# Nanobody changes against translation initiation factor 1A 1

The binder covers an acidic surface of loops and strands on translation initiation factor 1A 1 from Halobacterium salinarum. Aspartates and glutamates dominate the site, with valine, alanine and prolines offering some nonpolar surface.

Target sequence: MSDDGGGRKNLRMPEDDEVFAEVTDMLGANRVQVRCADGEERTARIPGRMQKRIWIREDDIVLVEPWDWQDDKADVTWRYEKSDADQLREEGHIE

Starting nanobody (VHH): QVQLQESGGGLVQAGGSLRLSCTTSGRTSFLNFMSWFRQAPGEEREFVGAISFSGSSTYYADSVKGRFTISRDNAKNTFYLQMNSLKTEDTAVYYCAAAPIRRYIDKPEKLKYWGQGTQVTVSS

Folding the sequences together gives this model.
């Protein structure tokens, strides 16, 4: 835990076209199924640069950006570490 | 559940002003935008404008730019539509609707959370 003036860590929050999501299934081929905070389920693609540097697992909390032309698809844009996801829940940003 | 309730509608003369409120209750942490729409009889719902829940971004339809202002309170549970220089064509039922992401703010078919509406009537 970082102590920045006695407060909690500043967490990345969604950009305007991003939504919080929980990974519900690993689909292979660099894709995951996600349950999004807007109530939609989507198939999200893991971009190549993330594939090389991070490990996304079932139950991870992520940010996704839904595709403009196909709303049931998205790209993963961020993965939260478990401690950060716990902080998001404590602060009421996700369940 | 998210619940939205509009208030502040009424009868006003052209050139006058009116402020509408949209109060939220329930869990709103996954919603990022509040949109205002209006619907005149026999017409489809028309986008009026929107504000991010942070208050940092506002969006307006061309027909209301410069006349309407959207804001929110510090508690982040009430959103306002200030309507100035009202015209008879502004007569409509006004709705607030919450959106999870920016690209849905003007797409009523994508929005799941709506208020019940408040009537605004602008007389000449």
């Amino acid at each position: 835990m970082s102590d920045d003036g006695g407060g909690r860590k500043n967490l990345r929050m969604p950009e305007d076209d991003e939504v919080f999501a929980e990974v519900t299934d690993m689909l292979g081929a660099n894709r995951v199924q996600v349950r999004c905070a807007d109530g939609e389920e989507r198939t999200a693609r893991i971009p190549g640069r993330m594939q090389k540097r991070i490990w996304i697992r079932e139950d991870d909390i992520v940010l996704v950006e839904p595709w403009d032309w196909q709303d049931d698809k998205a790209d993963v844009t961020w993965r939260y570490e478990k401690s950060d996801a716990d902080q998001l829940r404590e602060e009421g940003h996700i369940e | 559940q998210v619940q939205l309730q509009e208030s502040g509608g009424g009868l006003v003369q052209a050139g006058g002003s009116l402020r509408l409120s949209c109060t939220t209750s329930g869990r709103t942490s996954f919603l990022n935008f509040m949109s205002w729409f209006r619907q005149a009889p026999g017409e489809e719902r028309e986008f009026v404008g929107a504000i991010s829940f942070s208050g940092s971004s506002t969006y307006y339809a061309d027909s209301v730019k410069g006349r309407f202002t959207i804001s929110r309170d510090n508690a982040k549970n009430t959103f306002y539509l200030q309507m100035n220089s009202l015209k008879t064509e502004d007569t409509a039922v006004y709705y607030c609707a919450a959106a999870p992401i920016r690209r849905y703010i003007d797409k009523p078919e994508k929005l799941k959370y709506w208020g019940q509406g408040t009537q605004v009537t602008v007389s000449s």

All structures and binding outcomes here are computed, not measured. Numbering is sequential along each chain and follows no antibody scheme. Each trial alters the incumbent, the best design so far, and is compared with it.

## Trial 1: Ser29Asn

In CDR1, Ser29 hydrogen-bonds to the backbone of target Gly92 and His93 and rests against His93. As long as Ser29Asn is included, the binder is predicted to track the incumbent closely. Asparagine keeps these contacts and also leans on Gly92, suggesting that either small polar side chain serves. Ser29 stays.

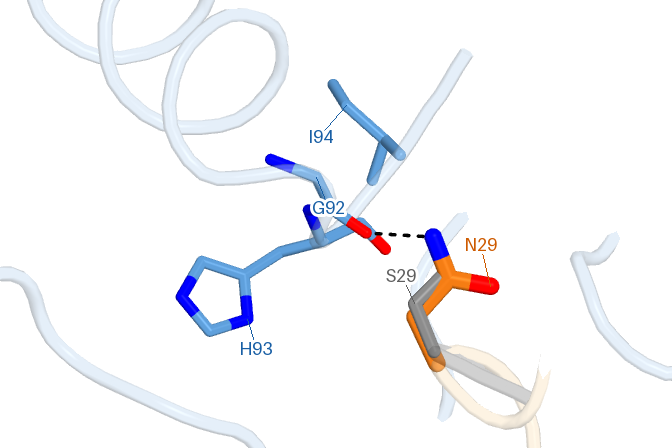
Ser29Asn beside target Gly92, His93 and Ile94, with the old side chain gray, the new one orange and target residues blue. Each close-up shows one of several predicted models, with close polar atoms joined by dashes; only those that persist from model to model count as bonds in the text.

## Trial 2: Phe30Val

Phe30 of CDR1 lies against target Ala37. Should Phe30Val be made, recognition is expected to continue essentially unaltered. Valine still reaches Ala37, which may be enough here, although binder Ser29 stops packing against target His93. Phe30 stays.

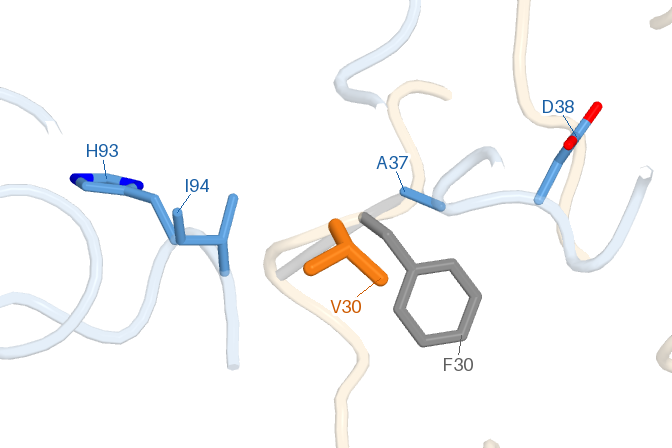
Phe30Val with target Ala37, Asp38, His93 and Ile94.

## Trial 3: Arg27His, Arg103Tyr, Lys112Gln

Arg27 in CDR1 forms a salt bridge with target Glu95. In CDR3, Arg103 pairs with target Asp68 and Asp71, and Lys112 with target Glu40. The predicted effect on affinity is detrimental. The variant cannot be placed reliably on the target. Removing positive charges that face acids is a plausible cause, but no single change is isolated. The incumbent stands.

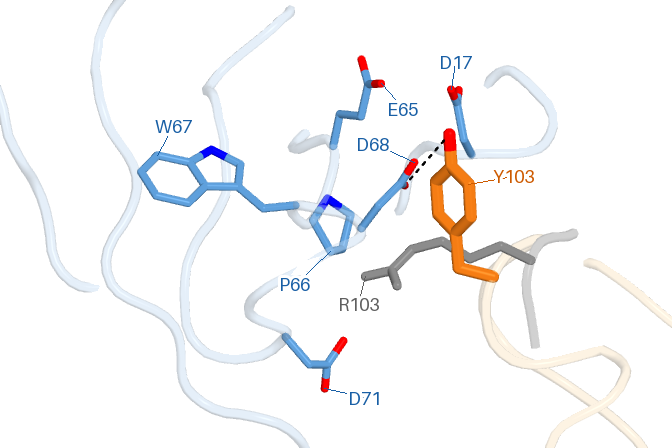
Arg103Tyr among target Asp17, Pro66, Trp67, Asp68 and Asp71.

## Trial 4: Phe30Ser, Phe33Tyr, Lys112Pro

The CDR1 rings Phe30 and Phe33 touch target Ala37 and Asp16 respectively, while binder Lys112 pairs with target Glu40. In this mutant, modelled binding is diminished. Its contacts are uncertain; lost nonpolar surface, lost charge or proline's backbone constraint could each contribute. None is kept.

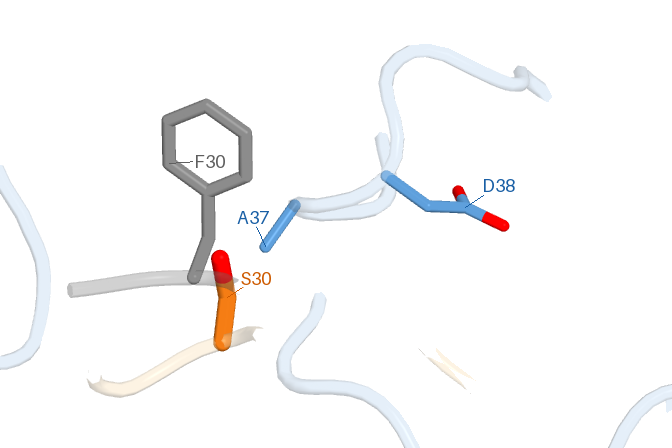
Phe30Ser near target Ala37 and Asp38.

## Trial 5: Asn32Lys, Pro100Ala, Glu109Gly

Asn32 in CDR1 only grazes target Pro14 and Glu18. In CDR3, Pro100 rests on target Asp38, and Glu109 has no lasting contact. As long as these changes are included, the binder is predicted to outbind the incumbent by a wide margin.

Lys32 hydrogen-bonds to the backbone of target Glu15, Asp16 and Glu18 and lies against Asp16. Ala100 merely brushes the surface, and Gly109 remains unengaged. Binder Arg27 gains a backbone bond to target Ala37 and binder Ile101 meets target Val19, while Ser29 loses its packing against target His93.

Lysine's ammonium group suits a loop of carbonyl oxygens, and removing a glutamate may ease repulsion from the acidic target, but the credit cannot be divided. All three changes enter the new incumbent.

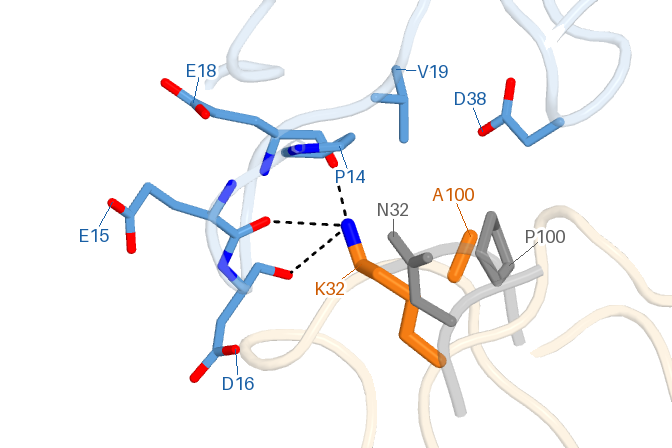
Asn32Lys and Pro100Ala with target Pro14, Glu15, Asp16, Glu18, Val19 and Asp38.

## Trial 6: Lys32Arg, Phe33Asn, Tyr104Asn

Binder Lys32 and Phe33 engage the target's Asp16 loop, and Tyr104 of CDR3 hydrogen-bonds to target Asp71. Should these changes be made, predicted recognition deteriorates sharply. No dependable complex emerges. Arginine may fit the loop poorly, or the lost aromatic rings may matter. The incumbent holds.

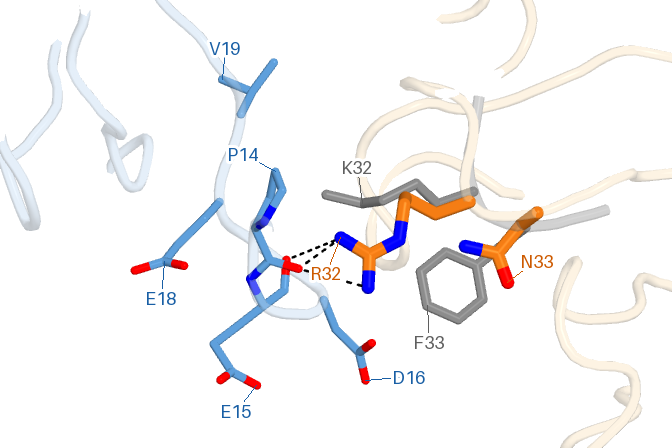
Lys32Arg and Phe33Asn beside target Glu15, Asp16 and Glu18.

## Trial 7: Phe30Met

Binder Phe30 now covers target Ala37 and Asp38. The computed effect of Phe30Met on affinity is detrimental. Methionine reaches only Ala37, and binder Arg27 loses its bond to that residue's backbone. Since valine was tolerated in the starting design, side-chain shape or the altered background may matter more than the ring itself. Phe30 is retained.

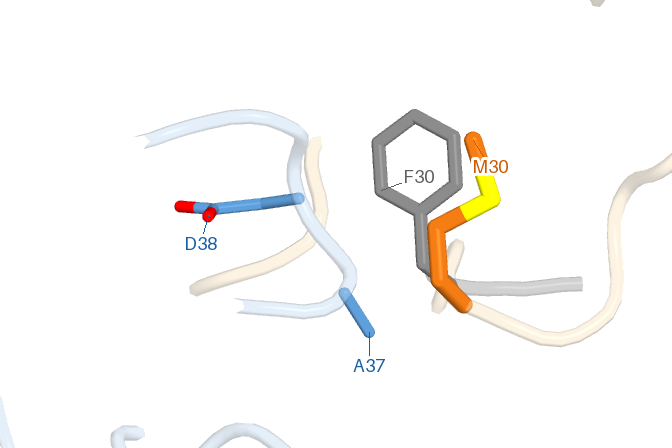
Phe30Met against target Ala37 and Asp38.

## Trial 8: Arg102Asn

Arg102 of CDR3 lies against target Asp16, and its backbone hydrogen-bonds to the Asp16 backbone and to target Asp17. In mutant Arg102Asn, predicted binding is greatly diminished. The new contacts cannot be trusted, but a short neutral side chain probably sacrifices both packing and attraction to this acidic loop. Arg102 stays.

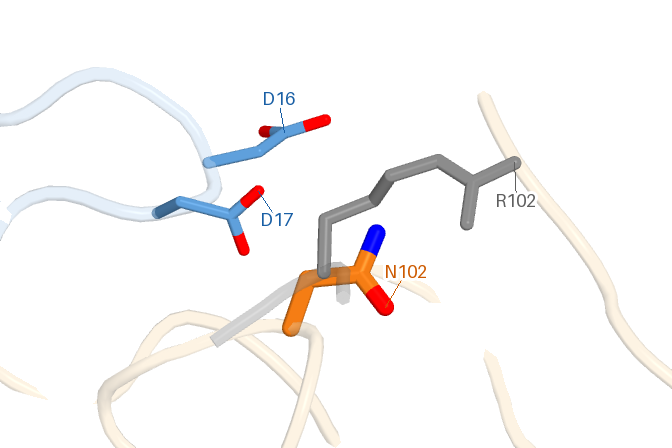
Arg102Asn with target Asp16 and Asp17.

## Trial 9: Arg103Thr

Binder Arg103 now forms salt bridges with target Asp17, Glu65 and Asp68 and bonds to the backbone of target Pro66. With Arg103Thr included, the binder is expected to underperform the incumbent. Threonine keeps a backbone bond to Asp17 and still touches Asp68, but the salt bridges vanish, the likely cost. Binder Tyr104 gains a bond to target Arg42, while Arg27 loses its bond to target Ala37. The change is dropped.

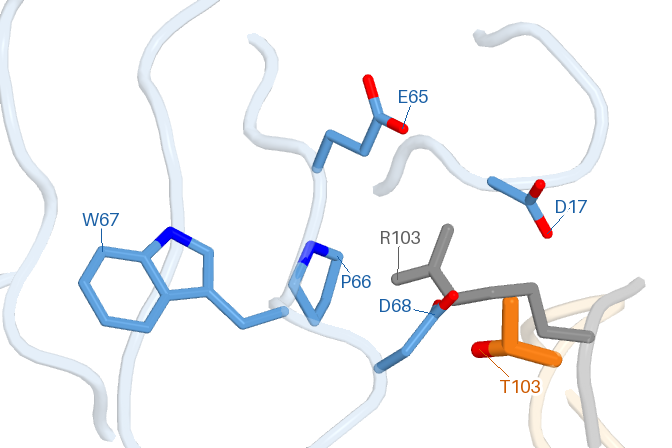
Arg103Thr among target Asp17, Glu65, Pro66 and Asp68.

## Trial 10: Ala100Tyr, Arg103Asn, Lys112Ala

Within CDR3, Ala100 skims the target near Val19 and Asp38, Arg103 holds the acidic cluster, and Lys112 pairs with target Glu40. Should all three be changed, modelled recognition deteriorates severely. Without a reliable structure, crowding by tyrosine and loss of charge remain conjectures. The incumbent is unchanged.

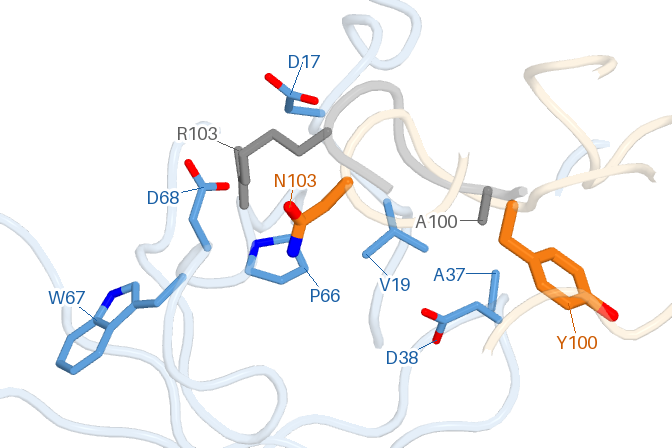
Arg103Asn and Ala100Tyr with target Asp17, Val19, Asp38, Pro66 and Asp68.

## Trial 11: Phe33His, Ile101Tyr, Lys112Tyr

Ile101 of CDR3 nestles against target Asp17, Val19 and Pro66; binder Phe33 and Lys112 meet target Asp16 and Glu40 respectively. The predicted effect on affinity is strongly detrimental. The binding geometry is unresolved. Tyrosine may be too bulky for isoleucine's niche, though either accompanying change could be responsible. All are discarded.

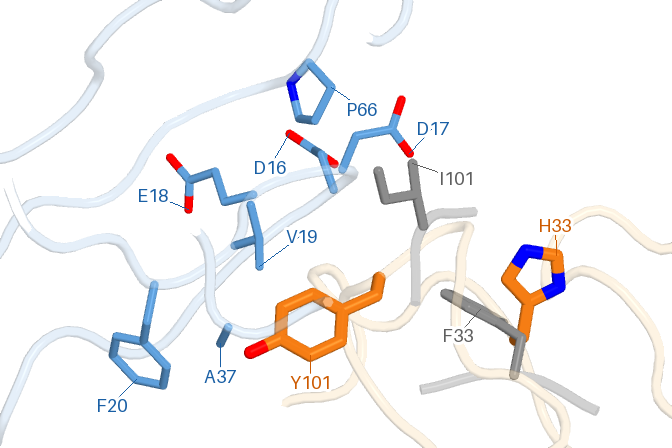
Ile101Tyr and Phe33His near target Asp16, Asp17, Val19 and Pro66.

## Trial 12: Ile105Arg

Ile105 in CDR3 makes no persistent target contact. In mutant Ile105Arg, computed binding is diminished. Arginine finds no partner, while binder Arg27 loses its salt bridge to target Glu95 and binder Phe33 leaves target Asp16. The change may disturb the loops indirectly, so added positive charge alone seems insufficient. Ile105 stays.

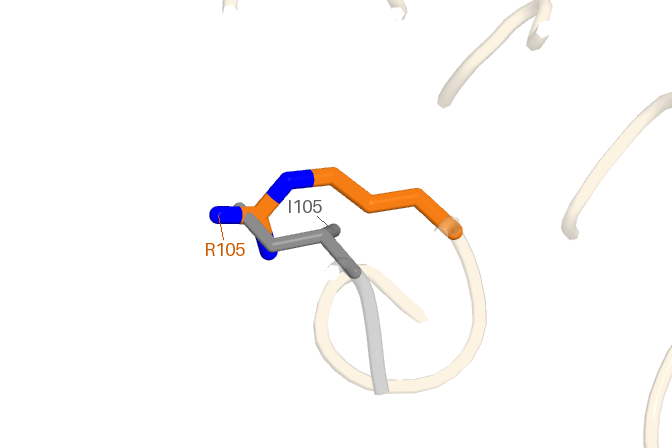
Ile105Arg, with no target residue close enough to draw.

## Trial 13: Leu31Val

Leu31 of CDR1 has no stable contact with the target. As long as Leu31Val is included, the binder is predicted to outbind the incumbent. Valine is equally unengaged, and the binder loses both the Arg27 bond to target Ala37 and the Lys112 salt bridge to target Glu40. The contacts do not explain the gain. Val31 is carried forward.

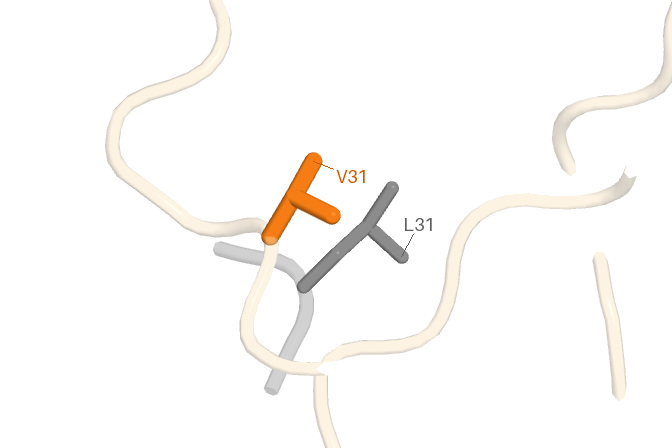
Leu31Val, with no target residue in drawing range.

## Trial 14: Ser57Thr

Ser57 in CDR2 lacks a regular target partner. Should Ser57Thr be made, predicted recognition continues much as before. Threonine also finds none, although binder Arg27 regains its bond to target Ala37. A conservative swap here probably matters little, and Ser57 remains.

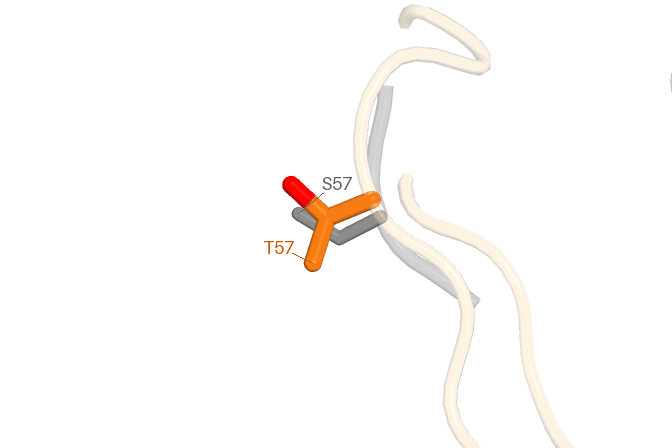
Ser57Thr, with no target residue near enough to show.

## Trial 15: Arg103Asn

Binder Arg103 still bridges target Asp17, Glu65 and Asp68. The expected effect of Arg103Asn on affinity is detrimental. Only its backbone bond to Asp17 survives, and binder Lys32 loses its bond to target Asp16. Binder Ala100 and Lys112 pick up target Asp38 and Glu40, apparently without compensating. As with threonine, lost reach and charge are the likely cause. Arg103 stays.

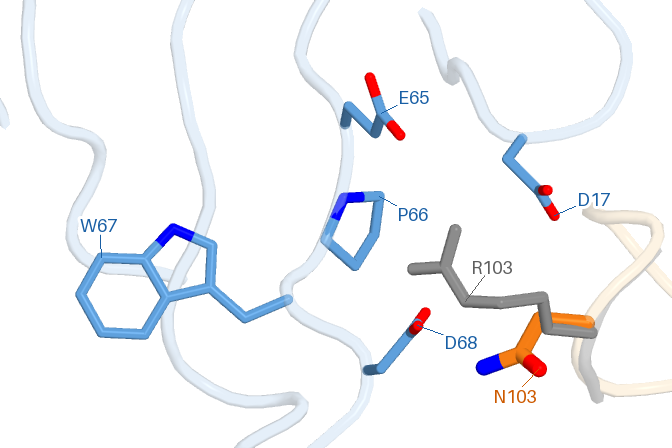
Arg103Asn beside target Asp17, Glu65, Pro66 and Asp68.

## Trial 16: Lys112Met

Binder Lys112 now rests on target Gly39 and hydrogen-bonds to its backbone. In mutant Lys112Met, modelled binding is greatly diminished. Methionine touches target Gly39 and Glu40 but makes no hydrogen bond. Its length is similar, so lysine's charged tip appears important even without a salt bridge. The incumbent stands.

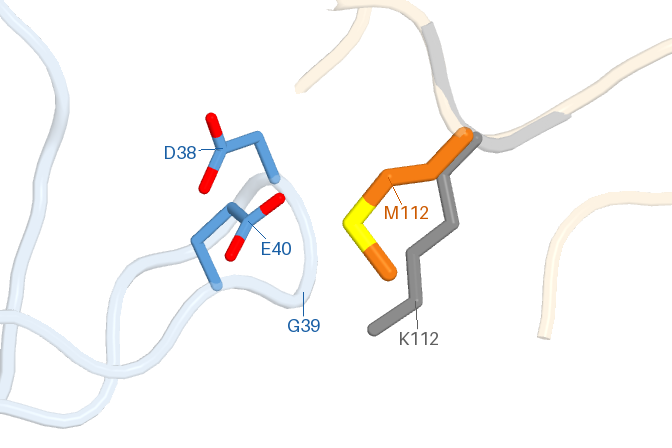
Lys112Met with target Asp38, Gly39 and Glu40.

## Trial 17: Ser56Gly

Ser56 of CDR2 makes no sustained target contact. With Ser56Gly included, the binder is expected to outbind the incumbent. Glycine adds no contact to account for this; its backbone freedom may ease the CDR2 turn. The change is kept.

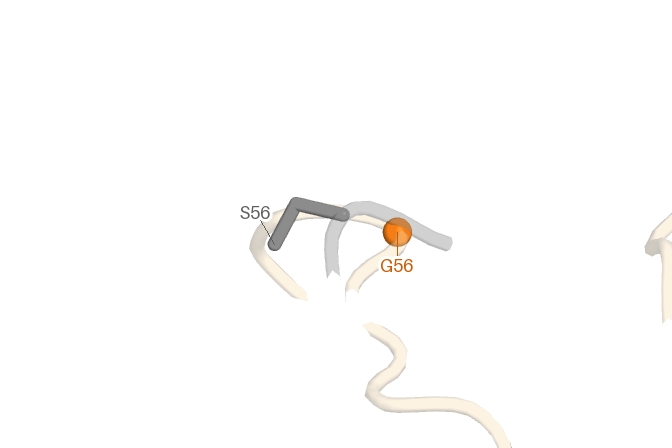
Ser56Gly, with no target residue close enough to appear.

## What this target wants from a binder

The overall best design carries Leu31Val, Asn32Lys, Ser56Gly, Pro100Ala and Glu109Gly. It is predicted to bind far better than the start, with a confidently modelled interface.

Final sequence: QVQLQESGGGLVQAGGSLRLSCTTSGRTSFVKFMSWFRQAPGEEREFVGAISFSGGSTYYADSVKGRFTISRDNAKNTFYLQMNSLKTEDTAVYYCAAAAIRRYIDKPGKLKYWGQGTQVTVSS

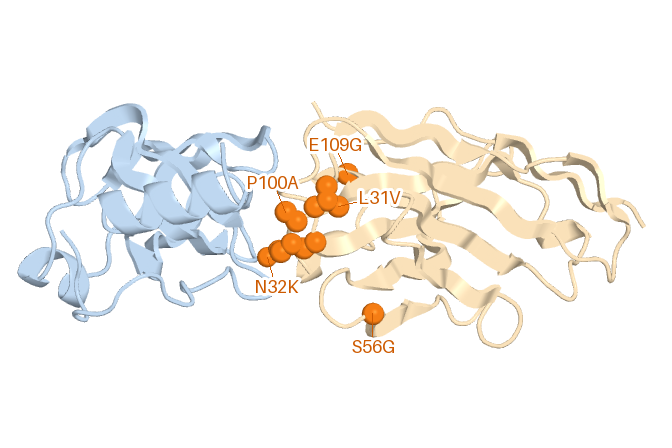
The final complex, with the target pale blue, the binder pale orange and side chains that differ from the start as orange spheres.

The predictions favor long, positive side chains that reach the target's carboxylates or backbone oxygens. Single changes support binder Arg102 at the target's Asp16 loop, Arg103 among target Asp17, Glu65 and Asp68, and Lys112 at target Gly39. Binder Lys32 fits the pattern, though its benefit is inseparable from Ala100 and Gly109. Arg27 and Lys110 add salt bridges to target Glu95 and Asp71, neither tested alone.

Binder Phe30, Phe33, Ile101 and Tyr104 supply nonpolar or aromatic packing, with only Phe30 probed individually, and position 29 accepts serine or asparagine. Away from direct contact, the predictions favor the smaller Val31 and Gly56. They argue against neutral replacements at 102, 103 and 112, methionine at 30, and arginine at 105, where its charge has no partner.